Client: Which surface of the target does this binder cover?

Consultant: The target is a right-handed parallel beta-helix repeat-containing protein from Rhizobiaceae, possibly just one domain of it. The 85-residue minibinder lies along two strands and their neighbouring loops near the C-terminus. The structures and binding effects here are a model's plausible estimates, not measurements.

Client: The target sequence is: MTITENGTVIDGMIINGPLRVMADDVVIKNCEITFNSAWGVDAEGAKNITIQDSDIVGPGYSGDSNSAILGSGNFLRNDISKVQNGITLQGGASTVQGNYIHDLESSGSDPHYDGISVQGGQDGVLIEGNTILARDTSDIIINTDFGPVNDVRVTNN

The starting binder is: MSEEDAKELVELLNGSDKNFGLALGSSDYGEIENVKVEKLGENEYIVIFSRKSKTKDVKKTYKAKIQKVYVDDELPEIRLSLEEI

Structure prediction before any mutation:
């Protein structure tokens, strides 16, 4: 499913992913999203996306790495499970609040299970009030693969 | 700086702090090495550290600015920036 209209609102749907967002100001709320792909919601390059109050369920164990969400925006109160990685932030500013990220699964090619990953080039990231049940790795990883990271705020998770 | 401050910073950087679960640096989760800390003020630090890749013969050096901000609680908000140097 691909979203191409700015300001699109997806509310209360059951979606067989992946969901590709190619528009700005998109809101996804109260949805159930399942996927068997590298990304559940691929919002790379999309501005001001909001994903809230939604269940995102991955494929479970997989030979390849995957992530429930890719991009930047507002990721609020989601229930994310059966993924290798929860939320992968690239570029822009983001707010990641009140998410429940659990049942992380290994990939055969990448032994990391990150709840929230900040990959570099961000300015203005808030990570607050999340519950992250990582197995053998960090709940939150911050790196500089895509440039420096500025103004990251982390509160009790 | 005190050794207690240094220990707390290392635990925070390496994901060993149970309240925040942060890890800074390479996604390879290599061990932190060569830690140097400069205290800038109360609860504000510059930390220079390295990580060596577990899978490649590569070492990366980072500069973090870390600030602990206490608003109303026993646990602070962690404010940080990170760059590779």
């Amino acid at each position: 499913m691909t979203i191409t209209e700015n300001g699109t609102v997806i509310d209360g749907m059951i979606i067989n992913g992946p969901l590709r967002v190619m528009a700005d100001d998109v809101v996804i709320k109260n949805c159930e999203i399942t996927f068997n792909s590298a990304w559940g919601v691929d919002a790379e390059g999309a501005k001001n996306i909001t994903i809230q109050d939604s269940d995102i369920v991955g494929p479970g164990y997989s030979g390849d790495s995957n992530s429930a969400i890719l991009g930047s925006g507002n990721f609020l109160r989601n229930d994310i499970s059966k993924v290798q990685n929860g939320i992968t932030l690239q570029g822009g500013a983001s707010t990641v609040q009140g998410n429940y990220i659990h049942d992380l699964e290994s990939s055969g090619s990448d032994p990391h299970y990150d709840g929230i990953s900040v990959q570099g080039g961000q300015d203005g990231v808030l990570i607050e009030g999340n519950t992250i049940l990582a197995r053998d790795t960090s709940d939150i990883i911050i790196n500089t693969d895509f440039g420096p990271v500025n103004d990251v705020r982390v509160t009790n998770n | 700086m005190s050794e207690e401050d240094a220990k707390e910073l290392v635990e925070l950087l390496n994901g060993s702090d149970k309240n925040f679960g942060l890890a800074l640096g390479s996604s390879d989760y290599g061990e932190i090495e060569n830690v140097k800390v400069e205290k800038l003020g109360e609860n504000e630090y510059i930390v220079i550290f390295s990580r060596k890749s577990k899978t490649k013969d590569v070492k990366k050096t980072y500069k973090a600015k870390i600030q602990k901000v206490y608003v109303d609680d026993e646990l602070p908000e962690i404010r940080l920036s990170l760059e590779e140097i």

I'll call the best design so far the reference. The first round changes binder Tyr29, which has no steady contact, and Leu82, which rests against target Ile142, Asn143 and Thr144. Are Tyr29Met and Leu82Arg bad news for binding?

Consultant: Yes, very bad news in the prediction. The model cannot place the binder with confidence. Arginine may put a charge where a nonpolar side chain fits, though either change could be responsible.

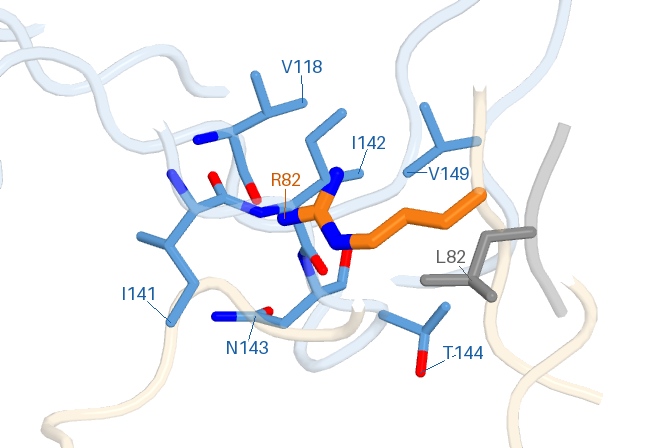
Leu82Arg, overlaid on the earlier pose near target Ile142, Asn143 and Thr144, with the old side chain gray, the new one orange and the target's residues blue. Only one of the repeated predictions is pictured each time, with dashes for its possible hydrogen bonds; the text goes by what most predictions agree on, which may be fewer bonds.

Client: Binder Gly25 pairs its backbone with target Ile142, and Glu77 lies against target Arg153 and Thr155. Would Gly25Leu with Glu77Asp make the binder better?

Consultant: Probably not; it looks worse. Asp77 forms a salt bridge with Arg153, but Leu25 loses the backbone hydrogen bond. A bulky side chain may not fit that loop.

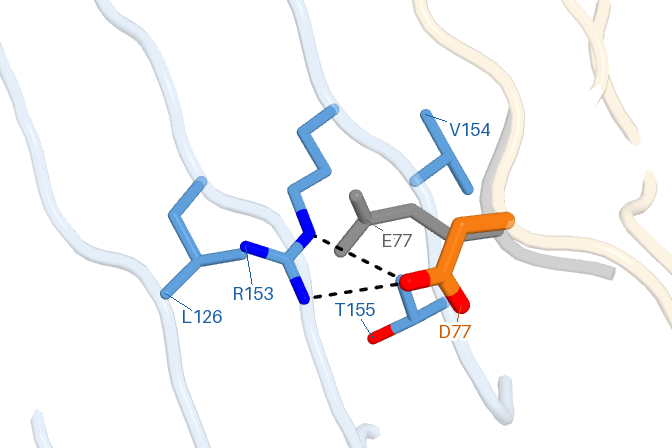
Glu77Asp beside target Arg153, Val154 and Thr155.

Client: Binder Leu80 contacts target Ile142 and Val152, and Glu77 still meets Arg153 and Thr155. What would you anticipate from Glu77Tyr with Leu80Arg?

Consultant: A steep predicted decline, with no reliable placement. Burying arginine against two hydrophobic residues is a likely cost, though the tyrosine may contribute.

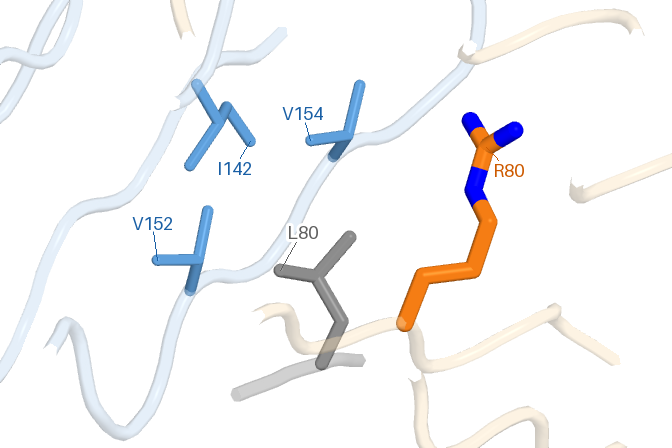
Leu80Arg, overlaid on the earlier pose near target Ile142, Val152 and Val154.

Client: Binder Ala23 makes backbone hydrogen bonds with target Ile140 and Ile142, while Leu75 grazes target Asn156. Does the Ala23Leu, Leu75Trp variant lose affinity?

Consultant: No, predicted affinity is preserved. Leu23 adds contact with target Ser138 and Ile141, and Trp75 settles against Asn156. The extra contact brings no clear gain, so the starting design remains the reference.

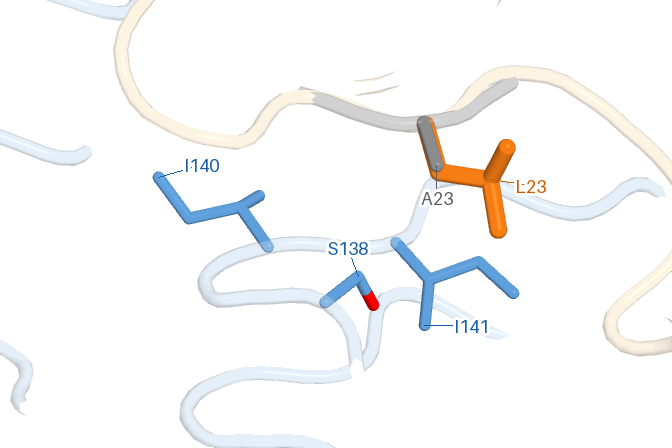
Ala23Leu beside target Ser138, Ile140 and Ile141.

Client: Binder Leu24 and Leu82 both touch target Ile142. Is Leu24Gly with Leu82Phe bad news?

Consultant: Yes, binding is predicted to weaken. Phe82 still reaches Ile142, but Gly24 has no steady contact and the binder shifts. Glycine removes a hydrophobic side chain and may loosen the strand, though both changes could matter.

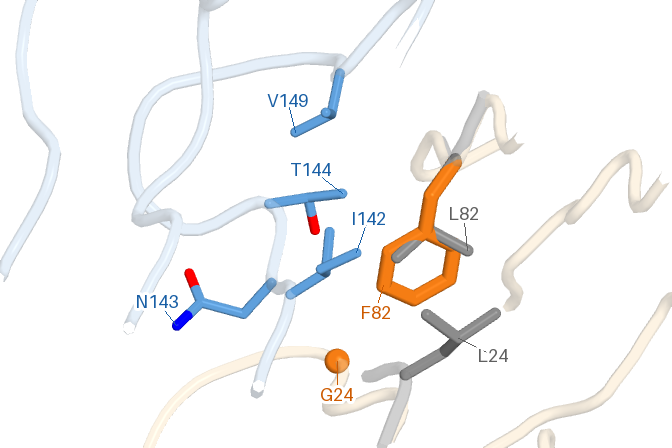
Leu82Phe and Leu24Gly, with target Ile142, Asn143, Thr144 and Val149.

Client: Binder Ala23 holds the target through its backbone, and Ile48 has no steady contact. Would Ala23Phe with Ile48Thr improve things?

Consultant: Probably, yes; this becomes the reference. Phe23 keeps the backbone bonds and covers target Ser138 and Ile141, while Thr48 stays off the interface. The ring may suit Ile141, but leucine reached the same residues without benefit, so contacts alone don't explain the gain.

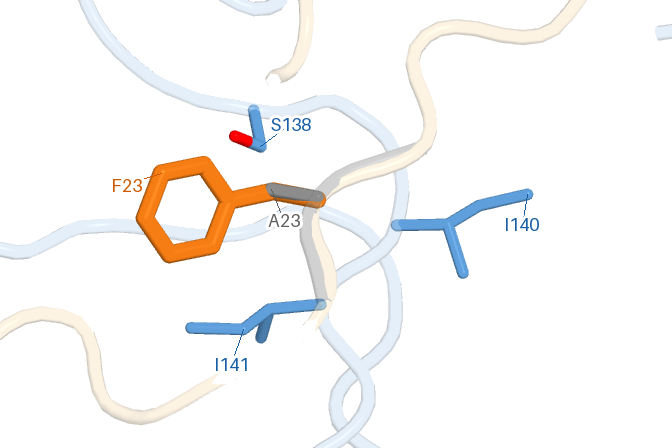
Ala23Phe beside target Ser138, Ile140 and Ile141.

Client: Binder Lys52 has no steady contact, and Pro76 only brushes target Val154. What do you expect from Lys52Ile with Pro76Lys?

Consultant: A predicted improvement, and both changes carry forward. Ile52 stays off the interface, Lys76 pairs its backbone with target Asn156, and binder Asn19 now reaches target Asn156 and Asn157. Proline lacks a backbone NH, so replacing it plausibly extends the strand pairing.

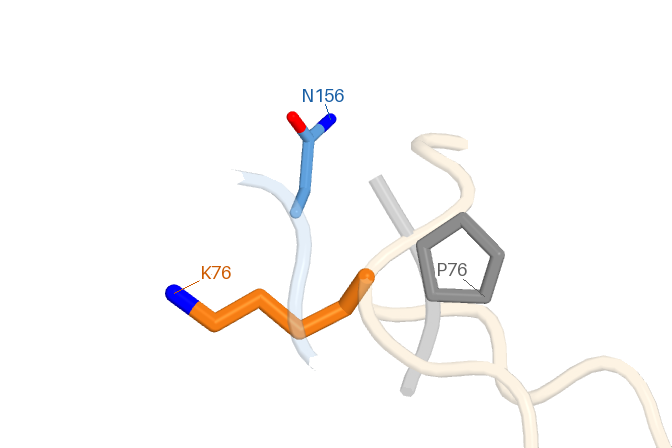
Pro76Lys beside target Asn156.

Client: Binder Gly25 bonds to the backbone of target Ile142, and Leu82 leans on Ile142 and Thr144. Does Gly25Ala with Leu82Glu cost affinity?

Consultant: Yes, predicted affinity drops. Ala25 keeps its bond and touches target Ile141, but Glu82 loses Ile142. A carboxylate is probably a poor partner for that hydrophobic side chain, although alanine may also contribute.

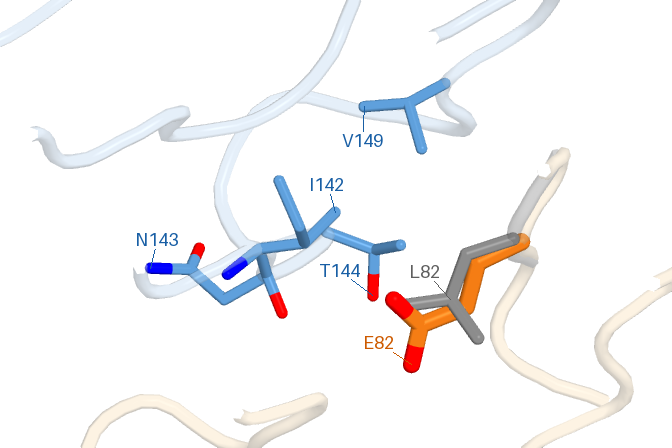
Leu82Glu beside target Ile142, Asn143, Thr144 and Val149.

Client: Binder Ser81 skims target Val149, Asn150 and Asp151, and Glu84 skims target Thr144. Are Ser81Glu and Glu84Tyr bad news?

Consultant: Yes, the prediction worsens. Glu81 lies against Asn150, and Tyr84 remains marginal. Repulsion between Glu81 and Asp151 is conceivable, but the contacts show no clear cause.

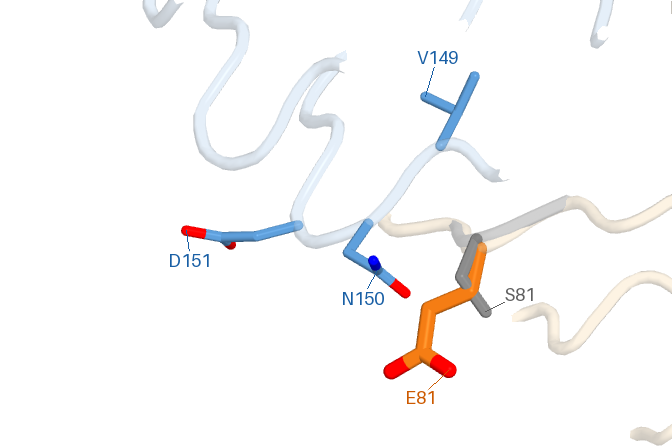
Ser81Glu beside target Val149, Asn150 and Asp151.

Client: Neither binder Asp5, in the helix, nor Asp17, in a loop, touches the target steadily. Would Asp5Glu with Asp17Asn make a better binder?

Consultant: Probably, yes, and it becomes the reference. Neither new residue makes steady contact, while binder Leu22 trades target Val154 for Ile142. The effect may be indirect, since glutamate favors helices more than aspartate does, but the contacts leave it unexplained.

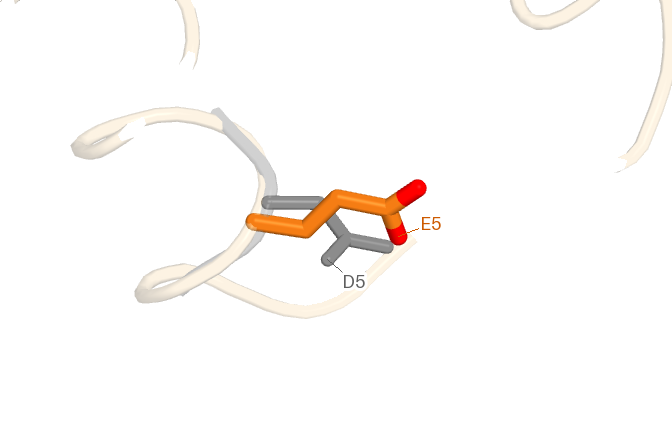
Asp5Glu, with no target residue close enough to be drawn.

Client: Binder Phe20 covers target Val154, Thr155 and Asn156, and Leu82 covers Ile142 through Thr144. What would Phe20Ala with Leu82Phe bring?

Consultant: A predicted decline. Phe82 keeps leucine's partners, whereas Ala20 merely grazes target Asp139. Losing the ring at 20 seems the likelier cause, though Phe82 has now appeared in two weaker designs.

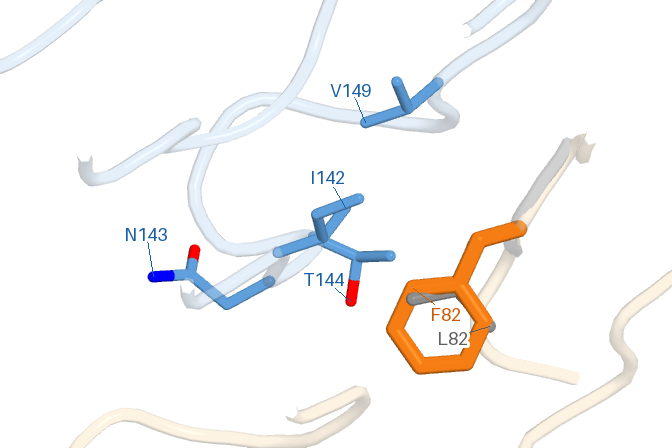
Leu82Phe beside target Ile142, Asn143, Thr144 and Val149.

Client: Binder Phe20 has those same partners, and Ile78 pairs its backbone with target Val154. Does the Phe20Tyr, Ile78Leu variant lose affinity?

Consultant: Yes, a great deal in the model. Leu78 keeps the pairing, but Tyr20 retains only Val154, and binder Leu80 comes off target Ile142 and Val152. The added hydroxyl or the altered branching may disturb a close hydrophobic fit.

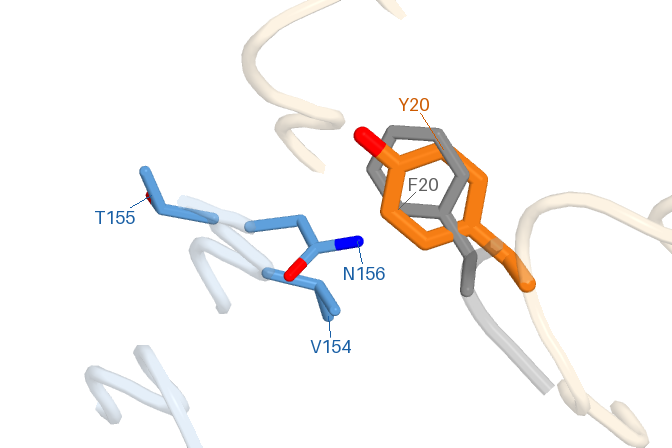
Phe20Tyr beside target Val154, Thr155 and Asn156.

Client: Binder Gly21 makes a backbone bond with target Ile140, and Leu22 nestles against Ile140 and Ile142. Is Gly21Tyr with Leu22Tyr bad news?

Consultant: Yes, predicted binding is far worse. Tyr21 loses the bond, and Tyr22 leaves both isoleucines for target Val154. Two large rings probably prevent the strands from lying close together.

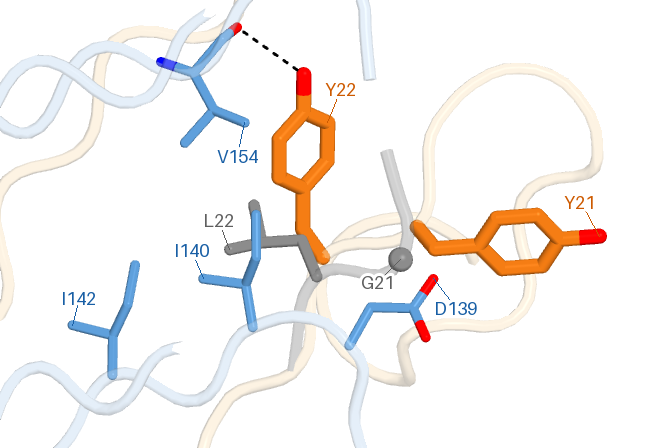
Leu22Tyr and Gly21Tyr, with target Asp139, Ile140, Ile142 and Val154.

Client: Binder Asn19 touches target Asn156, and Phe23 lies on target Ile141. Would Asn19Asp with Phe23Asp be better?

Consultant: Probably not; it looks unchanged, and the reference stays. Asp19 makes only slight contact. Asp23 gives up Ile141 but hydrogen-bonds to target Ser138 and keeps both backbone bonds. That may compensate, and it suggests the ring is dispensable.

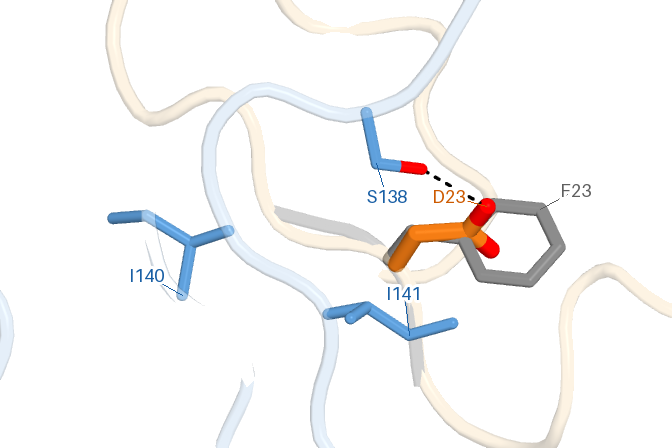
Phe23Asp beside target Ser138, Ile140 and Ile141.

Client: Binder Gly25 and Lys76 pair their backbones with target Ile142 and Asn156, respectively. What do you anticipate from Gly25Tyr with Lys76Arg?

Consultant: A large predicted decline. Both bonds survive and Arg76 adds a salt bridge with target Glu128, so the contacts explain little. Every replacement of Gly25 has accompanied a loss, hinting that the loop needs glycine's flexibility.

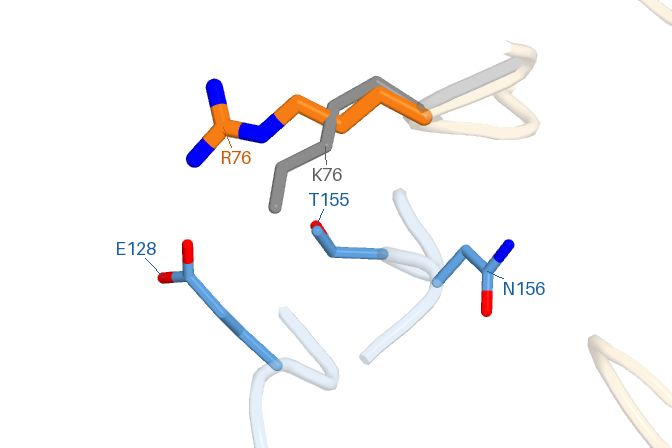
Lys76Arg beside target Glu128, Thr155 and Asn156.

Client: Binder Arg79 lies against the like-charged target Arg153, and Leu82 against Ile142, Asn143 and Thr144. Does Arg79Gln with Leu82Glu lose affinity?

Consultant: Yes, predicted affinity falls sharply. Gln79 still touches Arg153 without the repulsion, but of leucine's three partners Glu82 keeps only Thr144. Both designs with Glu82 lose Ile142, making it the stronger suspect.

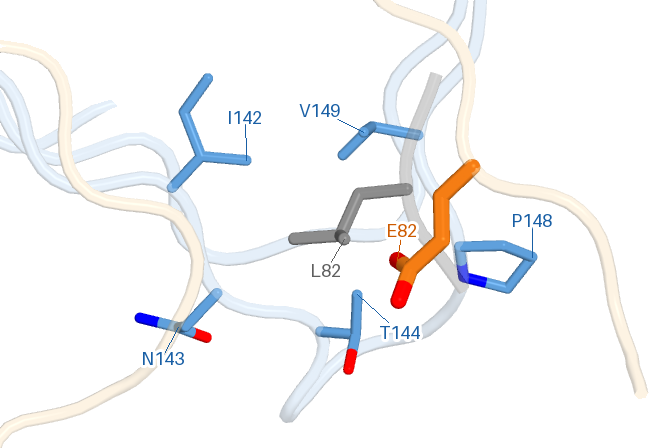
Leu82Glu beside target Ile142, Asn143, Thr144, Pro148 and Val149.

Client: Binder Phe23 rests on target Ile141, and Tyr62 just brushes target Thr144. Are Phe23Gln and Tyr62Asn bad news?

Consultant: Yes, the prediction is much worse, with no trustworthy placement. Since position 23 tolerated aspartate, polarity there is an unlikely explanation. Tyr62 may support the binder's own fold, but that is an inference.

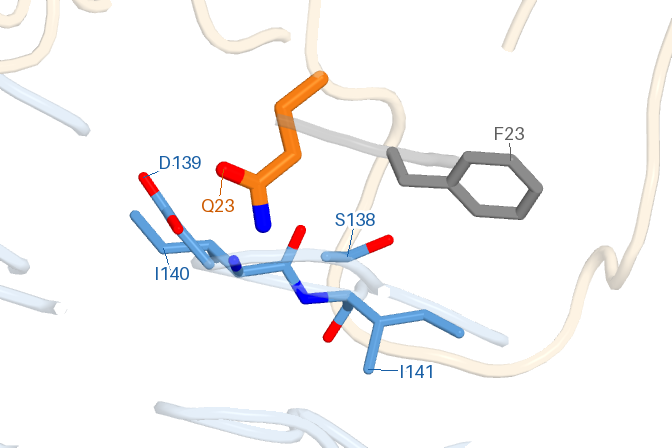
Phe23Gln, overlaid on the earlier pose near target Ser138, Asp139, Ile140 and Ile141.

Client: Which design comes out best overall?

Consultant: The reference from round ten, carrying Ala23Phe, Ile48Thr, Lys52Ile, Pro76Lys, Asp5Glu and Asp17Asn. It is predicted to bind far better than the start, with a confidently modelled interface.

Its sequence is: MSEEEAKELVELLNGSNKNFGLFLGSSDYGEIENVKVEKLGENEYIVTFSRISKTKDVKKTYKAKIQKVYVDDELKEIRLSLEEI

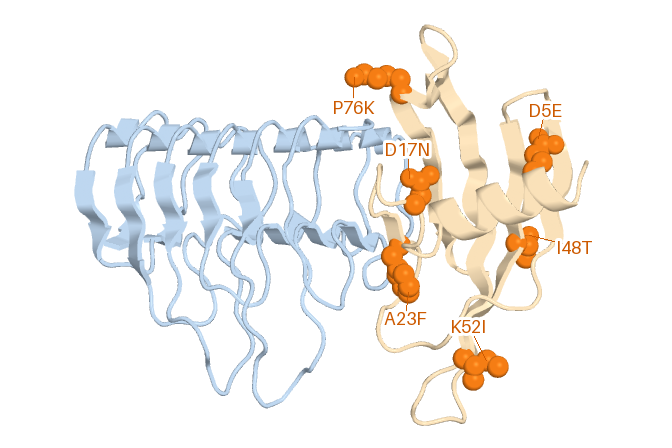
The final complex, with the target pale blue, the binder pale orange and side chains that differ from the start as orange spheres.

Client: So what does this target want from a binder?

Consultant: The predictions favor backbone pairing along two stretches: binder Gly21, Phe23 and Gly25 with target Ile140 and Ile142, and binder Lys76, Ile78, Leu80 and Leu82 with target Asn156, Val154, Val152 and Val149. They favor leucines at 22, 80 and 82 around target Ile142, with Leu24 retained, and Phe20 over target Val154 through Asn156. Glycine looks safest at 21 and 25, and lysine looks preferable to proline at 76. Position 23 is more permissive, accepting phenylalanine, leucine or aspartate.

Because the changes came in pairs, each preference is tentative. Still, the predictions argue against charges at 80 or 82, bulk at 21, 22 or 25, and shrinking 20 or 24. Neither design with a new salt bridge improved, so the predictions favor protecting the strand pairing and hydrophobic fit first.